The starting design is a 72-residue minibinder that lays its first helix across PhzB, a phenazine biosynthesis protein from Pseudomonas aeruginosa.

Target sequence: MPDTTNPIGFTDANELREKNRATVEKYMNTKGQDRLRRHELFVEDGSGGLWTTDTGSPIVIRGKDKLAEHAVWSLKCFPDWEWYNINIFGTDDPNHFWVECDGHGKILFPGYPEGYYENHFLHSFELEDGKIKRNREFMNVFQQLR

Starting design: MKNENIVAQFWALSEAILKEDSGISLKDLERLDLKDVSIVGVDGREVTYLFRLKNDDGTIREVKISVPNYNL

This is the structural model for those sequences.
Amino acid sequence: MPDTTNPIGFTDANELREKNRATVEKYMNTKGQDRLRRHELFVEDGSGGLWTTDTGSPIVIRGKDKLAEHAVWSLKCFPDWEWYNINIFGTDDPNHFWVECDGHGKILFPGYPEGYYENHFLHSFELEDGKIKRNREFMNVFQQLR
Amino acid sequence: MKNENIVAQFWALSEAILKEDSGISLKDLERLDLKDVSIVGVDGREVTYLFRLKNDDGTIREVKISVPNYNL
């Protein structure tokens, strides 16, 4: 002791894990117009992006202010998007969580018919003292429109 | 059924419109109606979007953004 994989002592690690988990829960349960403030859950240089792409290269929005701008655009394209069937899993690292969930909502994206989109997702969250450093979205690429 | 990745296409366009030099500001995004965004070019490599953006004086400016085509 101290734990070399956890720079905070054991009691502090449990408190940190619970603080971080609360942030992940808040992220996953953010809906509607509250999505315009979801960037507030990130550190200043935090990022979010999509890791499941046809090219194999992730698409990443970097910076808390850019994530705010992304939310403005995403609300236009996915105006009622919600995550559901949310299962949050901690890891041995109090700063790292995985989430299994589903998502659904209307899609208004230009070039596609207006439709209903639903899919199955994994989200990874890496956090710093209750704020998200990196969110990585992994999705099923074969089930996009209905 | 085609192997379409609309979510990747959405993320690609989002990344492009958020670039510093895109020509699209946060105010533009806040005002934007999706009916004023259209596809004006598609090939096997790229999709080109046209944004019709309203200036403060009521005039319209056009911005084109090309991104990879994720629907191949």

These structures and every effect on binding come from prediction, so treat them as plausible estimates rather than measurements.

On that helix, the binder's Phe10 sits among the target's His70, Trp73, Cys77, Phe78 and Phe109, while its Trp11 lies against Leu50, Ile59 and Ile61. A second helix and the following loop cover the target from Glu69 to Cys77, and binder strands reach the loop around Phe109. Below, replaced residues are always the binder's, and the residues they touch are the target's.

The first step puts tyrosine in place of Leu13, arginine in place of Leu18, asparagine in place of Leu32 and isoleucine in place of Leu34. Leu18 lies against Ile61, Lys66, Glu69 and His70, and the other leucines all touch Trp73. The variant ranks far lower. It has no reliable docked position, so there are no new contacts to read, though disturbing so much hydrophobic packing at once is a plausible cause.

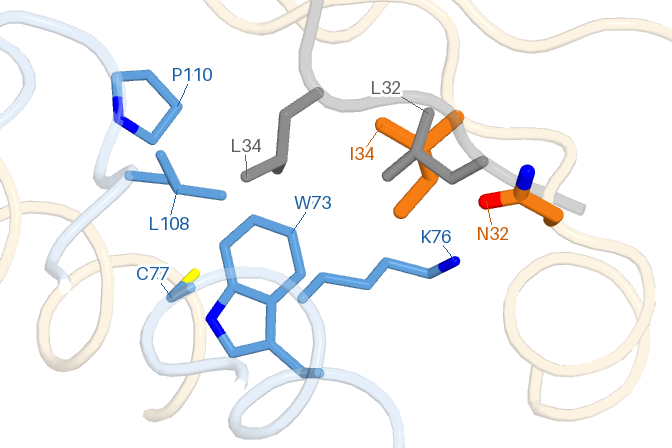
Isoleucine in place of Leu34 and asparagine in place of Leu32, overlaid on the earlier pose near Trp73, Lys76 and Pro110, with old side chains gray, new ones orange and target residues blue. Only one of the repeated predictions is pictured each time, with dashes for its possible hydrogen bonds; the text follows the consensus of the predictions, so the two can differ.

Next come phenylalanine in place of Leu13, serine in place of Glu15, glycine in place of Arg31 and lysine in place of Tyr49. Leu13 and Tyr49 both touch Phe109, Glu15 rests on Ile59 and Ile61, and Arg31 has no lasting partner. The modelled interface deteriorates. Lys49 keeps Phe109 and hydrogen-bonds to the Pro110 backbone, but Phe13 and Ser15 only graze the target, so thinner packing may be responsible.

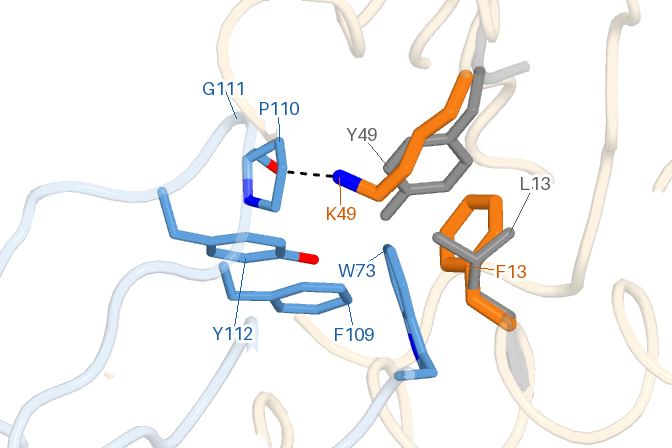
Lysine in place of Tyr49 and phenylalanine in place of Leu13, with Trp73, Phe109 and Pro110.

Histidine in place of Asn5, which hydrogen-bonds to Gln144, is predicted to be harmless. His5 bonds to Asp54 instead, apparently an even trade of polar partners. The starting design remains the current lead.

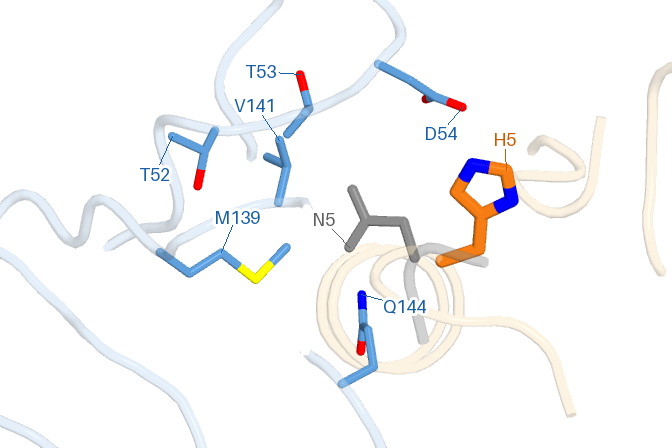
Histidine in place of Asn5, with Asp54 and Gln144.

Leu34 nestles among Trp73, Lys76, Cys77, Leu108 and Pro110. With lysine in place of Leu34, the design ranks about level and the lead stays. Lys34 gives up that packing for a salt bridge to Glu114, and the binder's Leu29 loses its backbone hydrogen bond to Lys76. The charge pair may offset those losses.

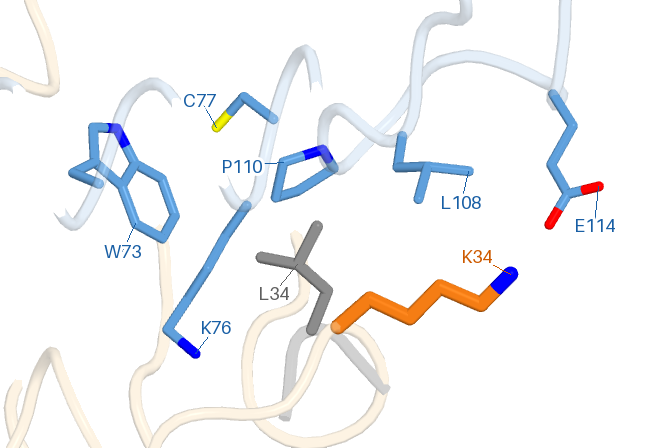
Lysine in place of Leu34, with Trp73, Pro110 and Glu114.

The fifth step tries lysine in place of Leu26, which rests on Glu69 and Val72 from the second helix. The modelled interface improves, and this becomes the current lead. Lys26 keeps both partners and reaches Ala68. Elsewhere on the binder, Leu29 gains Val72 and Trp73 and Ser14 hydrogen-bonds to Trp73, while Phe10 and Trp11 shed some contacts. Lysine probably suits the spot because its long chain can pack while its charge sits near Glu69, although no salt bridge appears.

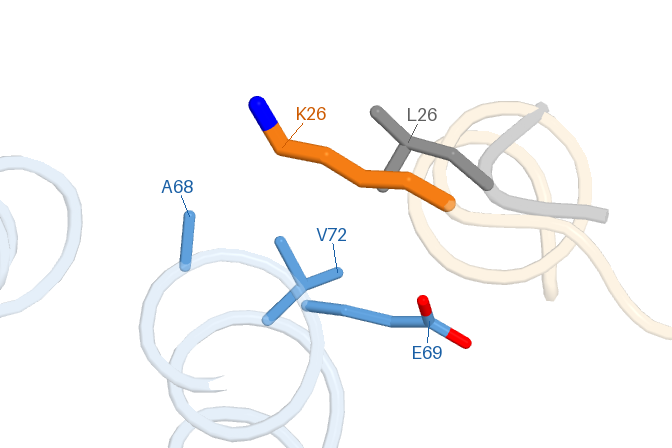
Lysine in place of Leu26, with Ala68, Glu69 and Val72.

On the Lys26 design, we try leucine in place of Phe10, methionine in place of Leu13, glutamine in place of Tyr49 and phenylalanine in place of Asn71. Phe10 and Leu13 both touch Trp73 and Phe109, Tyr49 covers Phe109 and Pro110, and Asn71 hydrogen-bonds to Tyr112. The combination is predicted to be very harmful. Leu10 loses Trp73 and Ser74, Met13 loses Phe109, and Gln49 hardly reaches its partners. Phe71 does find Phe109, but the aromatic centre of the interface looks less well filled.

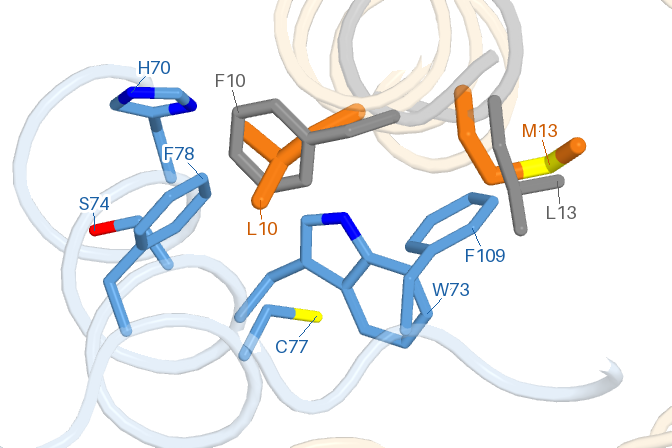
Leucine in place of Phe10 and methionine in place of Leu13, with Trp73, Phe78 and Phe109.

The next step combines lysine in place of Asn3, isoleucine in place of Leu13, valine in place of Glu15 and arginine in place of Glu20. Asn3 hydrogen-bonds to the Tyr116 backbone, Leu13 touches Trp73 and Phe109, Glu15 lies on Ile59, and Glu20 brushes Lys66. This ranks far below the current lead. Lys3 loses the bond, Ile13 keeps its partners, Val15 shifts to Ile61, and Arg20 has no stable contact. Beta-branched residues may strain the helix, and Lys66 may repel arginine, but these effects cannot be separated.

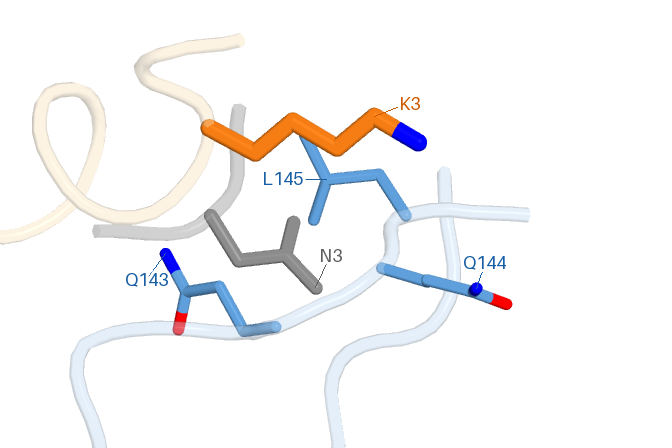
Lysine in place of Asn3, with the old binder overlaid on the new pose near Gln143, Gln144 and Leu145.

Then comes lysine in place of Asn3 alone, at the residue that bonds to the Tyr116 backbone. The ranking hardly moves, and the lead is kept. Lys3 only skims Gln144, so the bond seems dispensable, and this replacement by itself does not account for the previous drop.

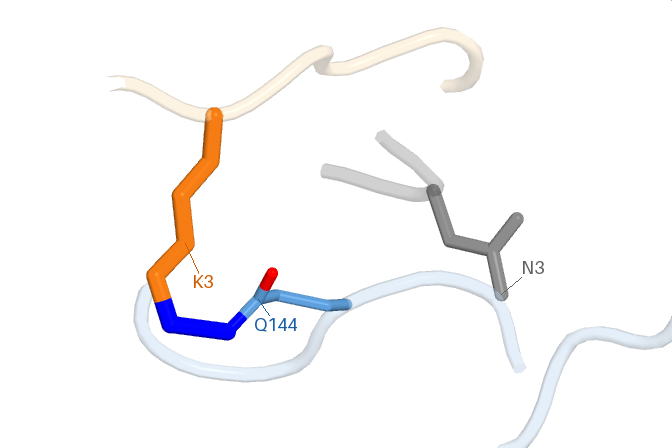
Lysine in place of Asn3, with the old binder overlaid on the new pose beside Gln144.

Now we have leucine in place of Glu4, tyrosine in place of Ser25, histidine in place of Lys26 and asparagine in place of Tyr70. Glu4 touches Gln143, Ser25 grazes Glu69, Lys26 spans Ala68, Glu69 and Val72, and Tyr70 packs and hydrogen-bonds with Asp54. Together they are predicted to be harmful. Asn70 stays with Asp54, but Leu4 and Tyr25 find no regular partner and His26 keeps only Glu69. Reduced coverage of the target helix may contribute.

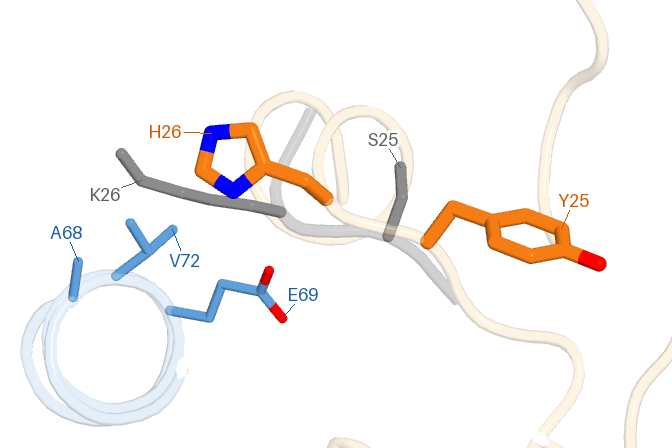
Histidine in place of Lys26 and tyrosine in place of Ser25, with Ala68, Glu69 and Val72.

Leucine in place of Asn71, the hydrogen-bond partner of Tyr112, leaves the modelled interface about as good as before and is not adopted. Leu71 makes no persistent contact, which suggests that the bond at this chain end contributes little.

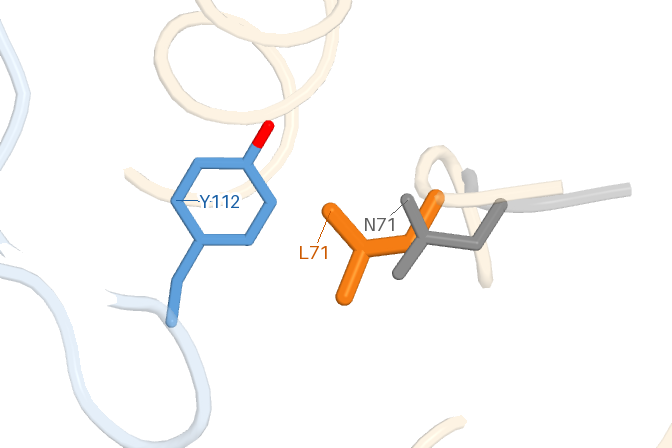
Leucine in place of Asn71, with Tyr112.

The eleventh step brings phenylalanine in place of Leu13, valine in place of Ser14, tyrosine in place of Lys26 and isoleucine in place of Tyr49. Leu13 and Ser14 engage Trp73, Lys26 lies along Ala68, Glu69 and Val72, and Tyr49 meets Phe109 and Pro110. The design ranks lower. Tyr26 keeps the lysine's partners without its charge, Val14 settles against Ile61 and His70, and Ile49 loses Pro110. Phe13, Val14 and the binder's Leu29 are all off Trp73, which may be the cost.

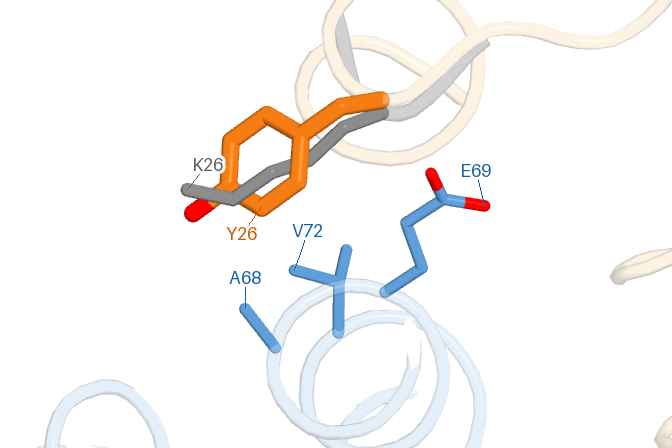
Tyrosine in place of Lys26, with Ala68, Glu69 and Val72.

Next are glutamine in place of Phe10, arginine in place of Glu15, aspartate in place of Glu20 and phenylalanine in place of Leu29. Phe10 fills the aromatic pocket, Glu15 touches Ile59, Glu20 brushes Lys66, and Leu29 contacts Glu69, Val72, Trp73 and Lys76. Here the modelled interface deteriorates. Arg15 adds Ile61 and Asp20 forms a salt bridge with Lys66, but Phe29 loses Val72 and its backbone bond to Lys76. Gln10 retains most neighbours, though a polar amide is probably a poor substitute for a ring among them.

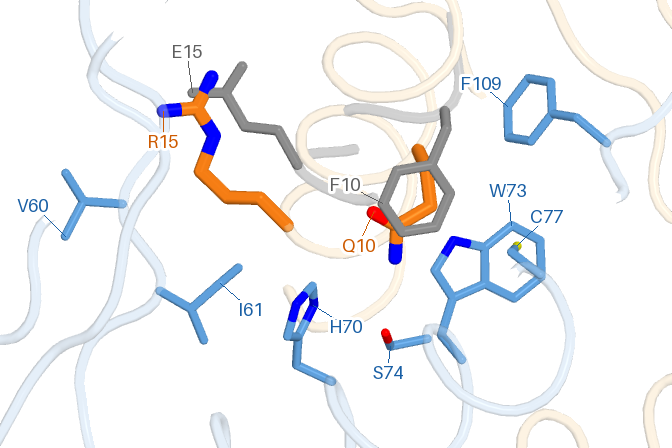
Glutamine in place of Phe10 and arginine in place of Glu15, with Ile61, Trp73 and Phe109.

Another set puts glutamine in place of Asn3, tryptophan in place of Gln9, leucine in place of Trp11 and arginine in place of Leu18. Asn3 bonds to Tyr116, Gln9 touches Phe109, Trp11 covers Leu50, Ile59 and His70, and Leu18 sits between Ile61 and the target helix. The predicted harm is large. Gln3 moves to Tyr117 and Gln143, Trp9 adds Tyr112, Arg18 keeps the leucine's contacts, and Leu11 loses His70. The contacts hardly explain so steep a fall, though losing the large indole or placing a positive charge beside Lys66 could matter.

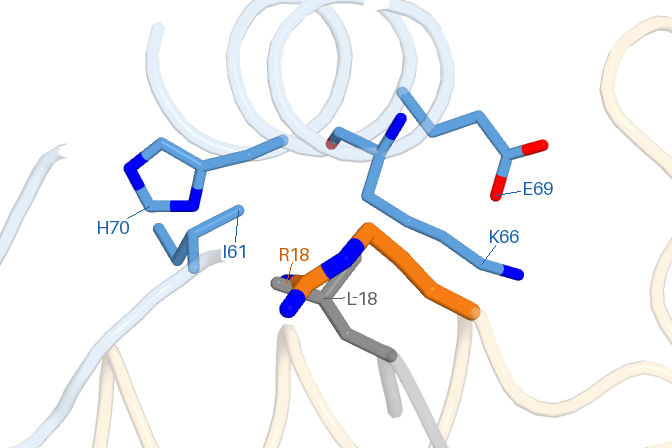
Arginine in place of Leu18, with Ile61, Lys66, Glu69 and His70.

Aspartate in place of Glu20, which just reaches Lys66, is now tried alone. It is predicted to be neutral, so Glu20 stays. Asp20 again makes the salt bridge, but an ion pair at the edge of an interface competes with water and may be worth little.

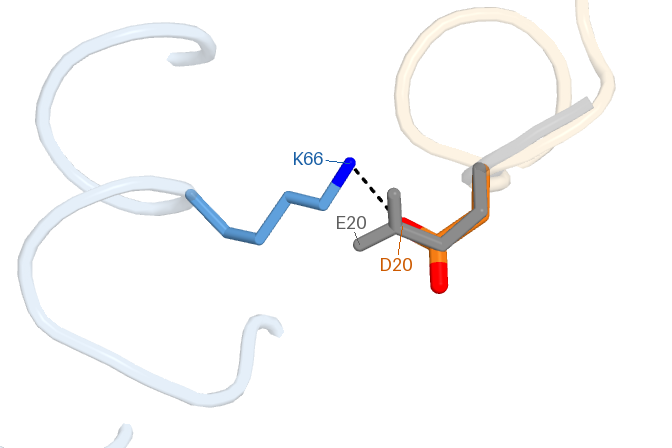
Aspartate in place of Glu20, with Lys66.

We then take tyrosine in place of Glu20, leucine in place of Ile24, leucine in place of Lys26 and glycine in place of Glu30. Glu20 and Ile24 lightly touch Lys66 and Glu69 respectively, Lys26 spans Ala68, Glu69 and Val72, and Glu30 rests on Val72. The modelled interface deteriorates sharply. Tyr20 and Leu24 hold no contact, Leu26 keeps only Glu69, and Gly30 scarcely meets the target. The first step to improve the design is undone here, and glycine may also loosen the second helix.

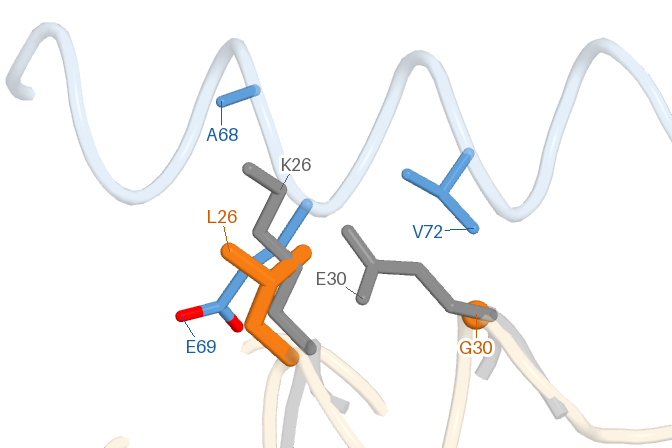
Leucine in place of Lys26 and glycine in place of Glu30, with Ala68, Glu69 and Val72.

The sixteenth step has isoleucine in place of Ala8, threonine in place of Leu18, glutamate in place of Gly44 and leucine in place of Asn71. Ala8 and Gly44 have no lasting partners, Leu18 touches Ile61, Lys66, Glu69 and His70, and Asn71 bonds to Tyr112. The set is predicted to be helpful and becomes the current lead. Ile8 reaches Leu50, Thr53 and Met139, Thr18 keeps all but Ile61, Leu71 lies against Tyr112, and Glu44 stays clear of the target. Filling a vacant, largely hydrophobic patch with Ile8 is an attractive explanation, but only Leu71 has been tried alone, and it was neutral.

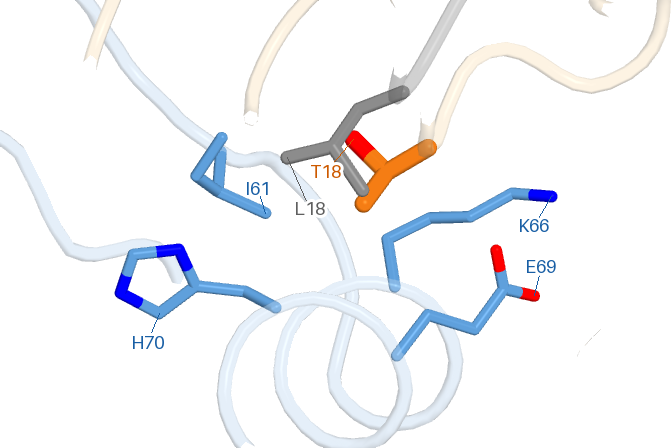
Threonine in place of Leu18, with Ile61, Lys66, Glu69 and His70.

In this lead, Ser14 hydrogen-bonds to His70. With phenylalanine in place of Ser14, the design ranks lower. The ring touches Ile61, Glu69, His70 and Trp73, but the hydrogen bond goes, the binder's Thr18 loses Glu69 and His70, and its Glu15 loses Ile61. The ring seems to gain contacts by displacing its neighbours.

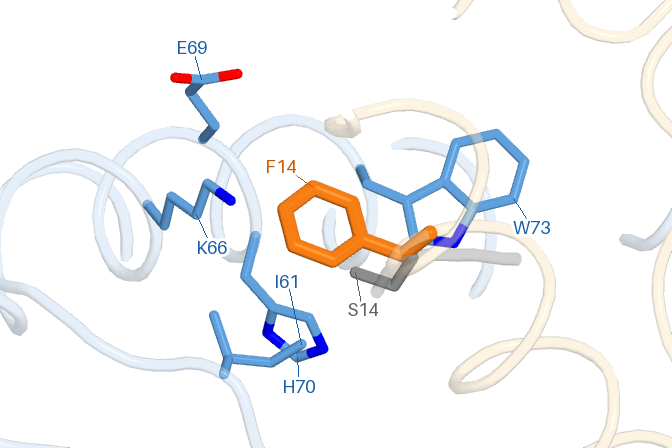
Phenylalanine in place of Ser14, with Ile61, Glu69, His70 and Trp73.

The best design overall is therefore the one from the sixteenth step, carrying Ile8, Thr18, Lys26, Glu44 and Leu71. It ranks above the start, and its interface is predicted with confidence.

Final design: MKNENIVIQFWALSEAITKEDSGISKKDLERLDLKDVSIVGVDEREVTYLFRLKNDDGTIREVKISVPNYLL

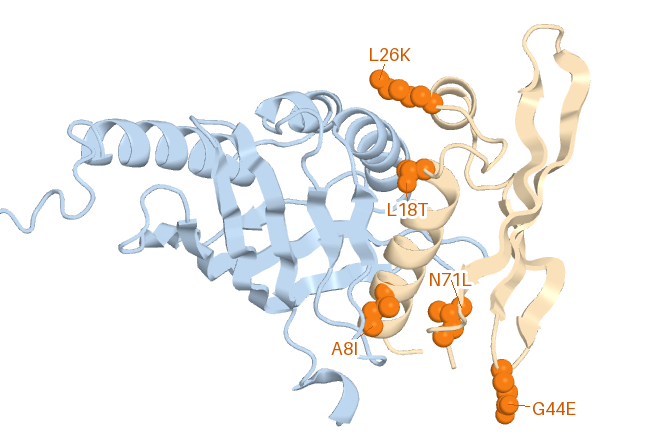
The final complex, with the target pale blue, the binder pale orange and side chains that differ from the start as orange spheres.

For this target, the predictions favor a hydrophobic helix face, with the binder's Phe10 and Leu13 against the target's Trp73 and Phe109, its Trp11 over Leu50, Ile59 and Ile61, and its Tyr49 on Phe109 and Pro110. That evidence comes from contacts and grouped replacements, as does the case for isoleucine at binder position 8 beside the target's Met139. Single replacements support lysine over leucine at position 26, near the target's Glu69, and a small hydrogen-bonding serine at position 14. Binder positions 3, 5, 20, 34 and 71 tolerate the single changes tried, and new salt bridges alone bring no predicted gain. The things to avoid are bulk at position 14 and, more tentatively, giving up the aromatic rings at 10 and 11, arginine at 18, or glycine in the second helix.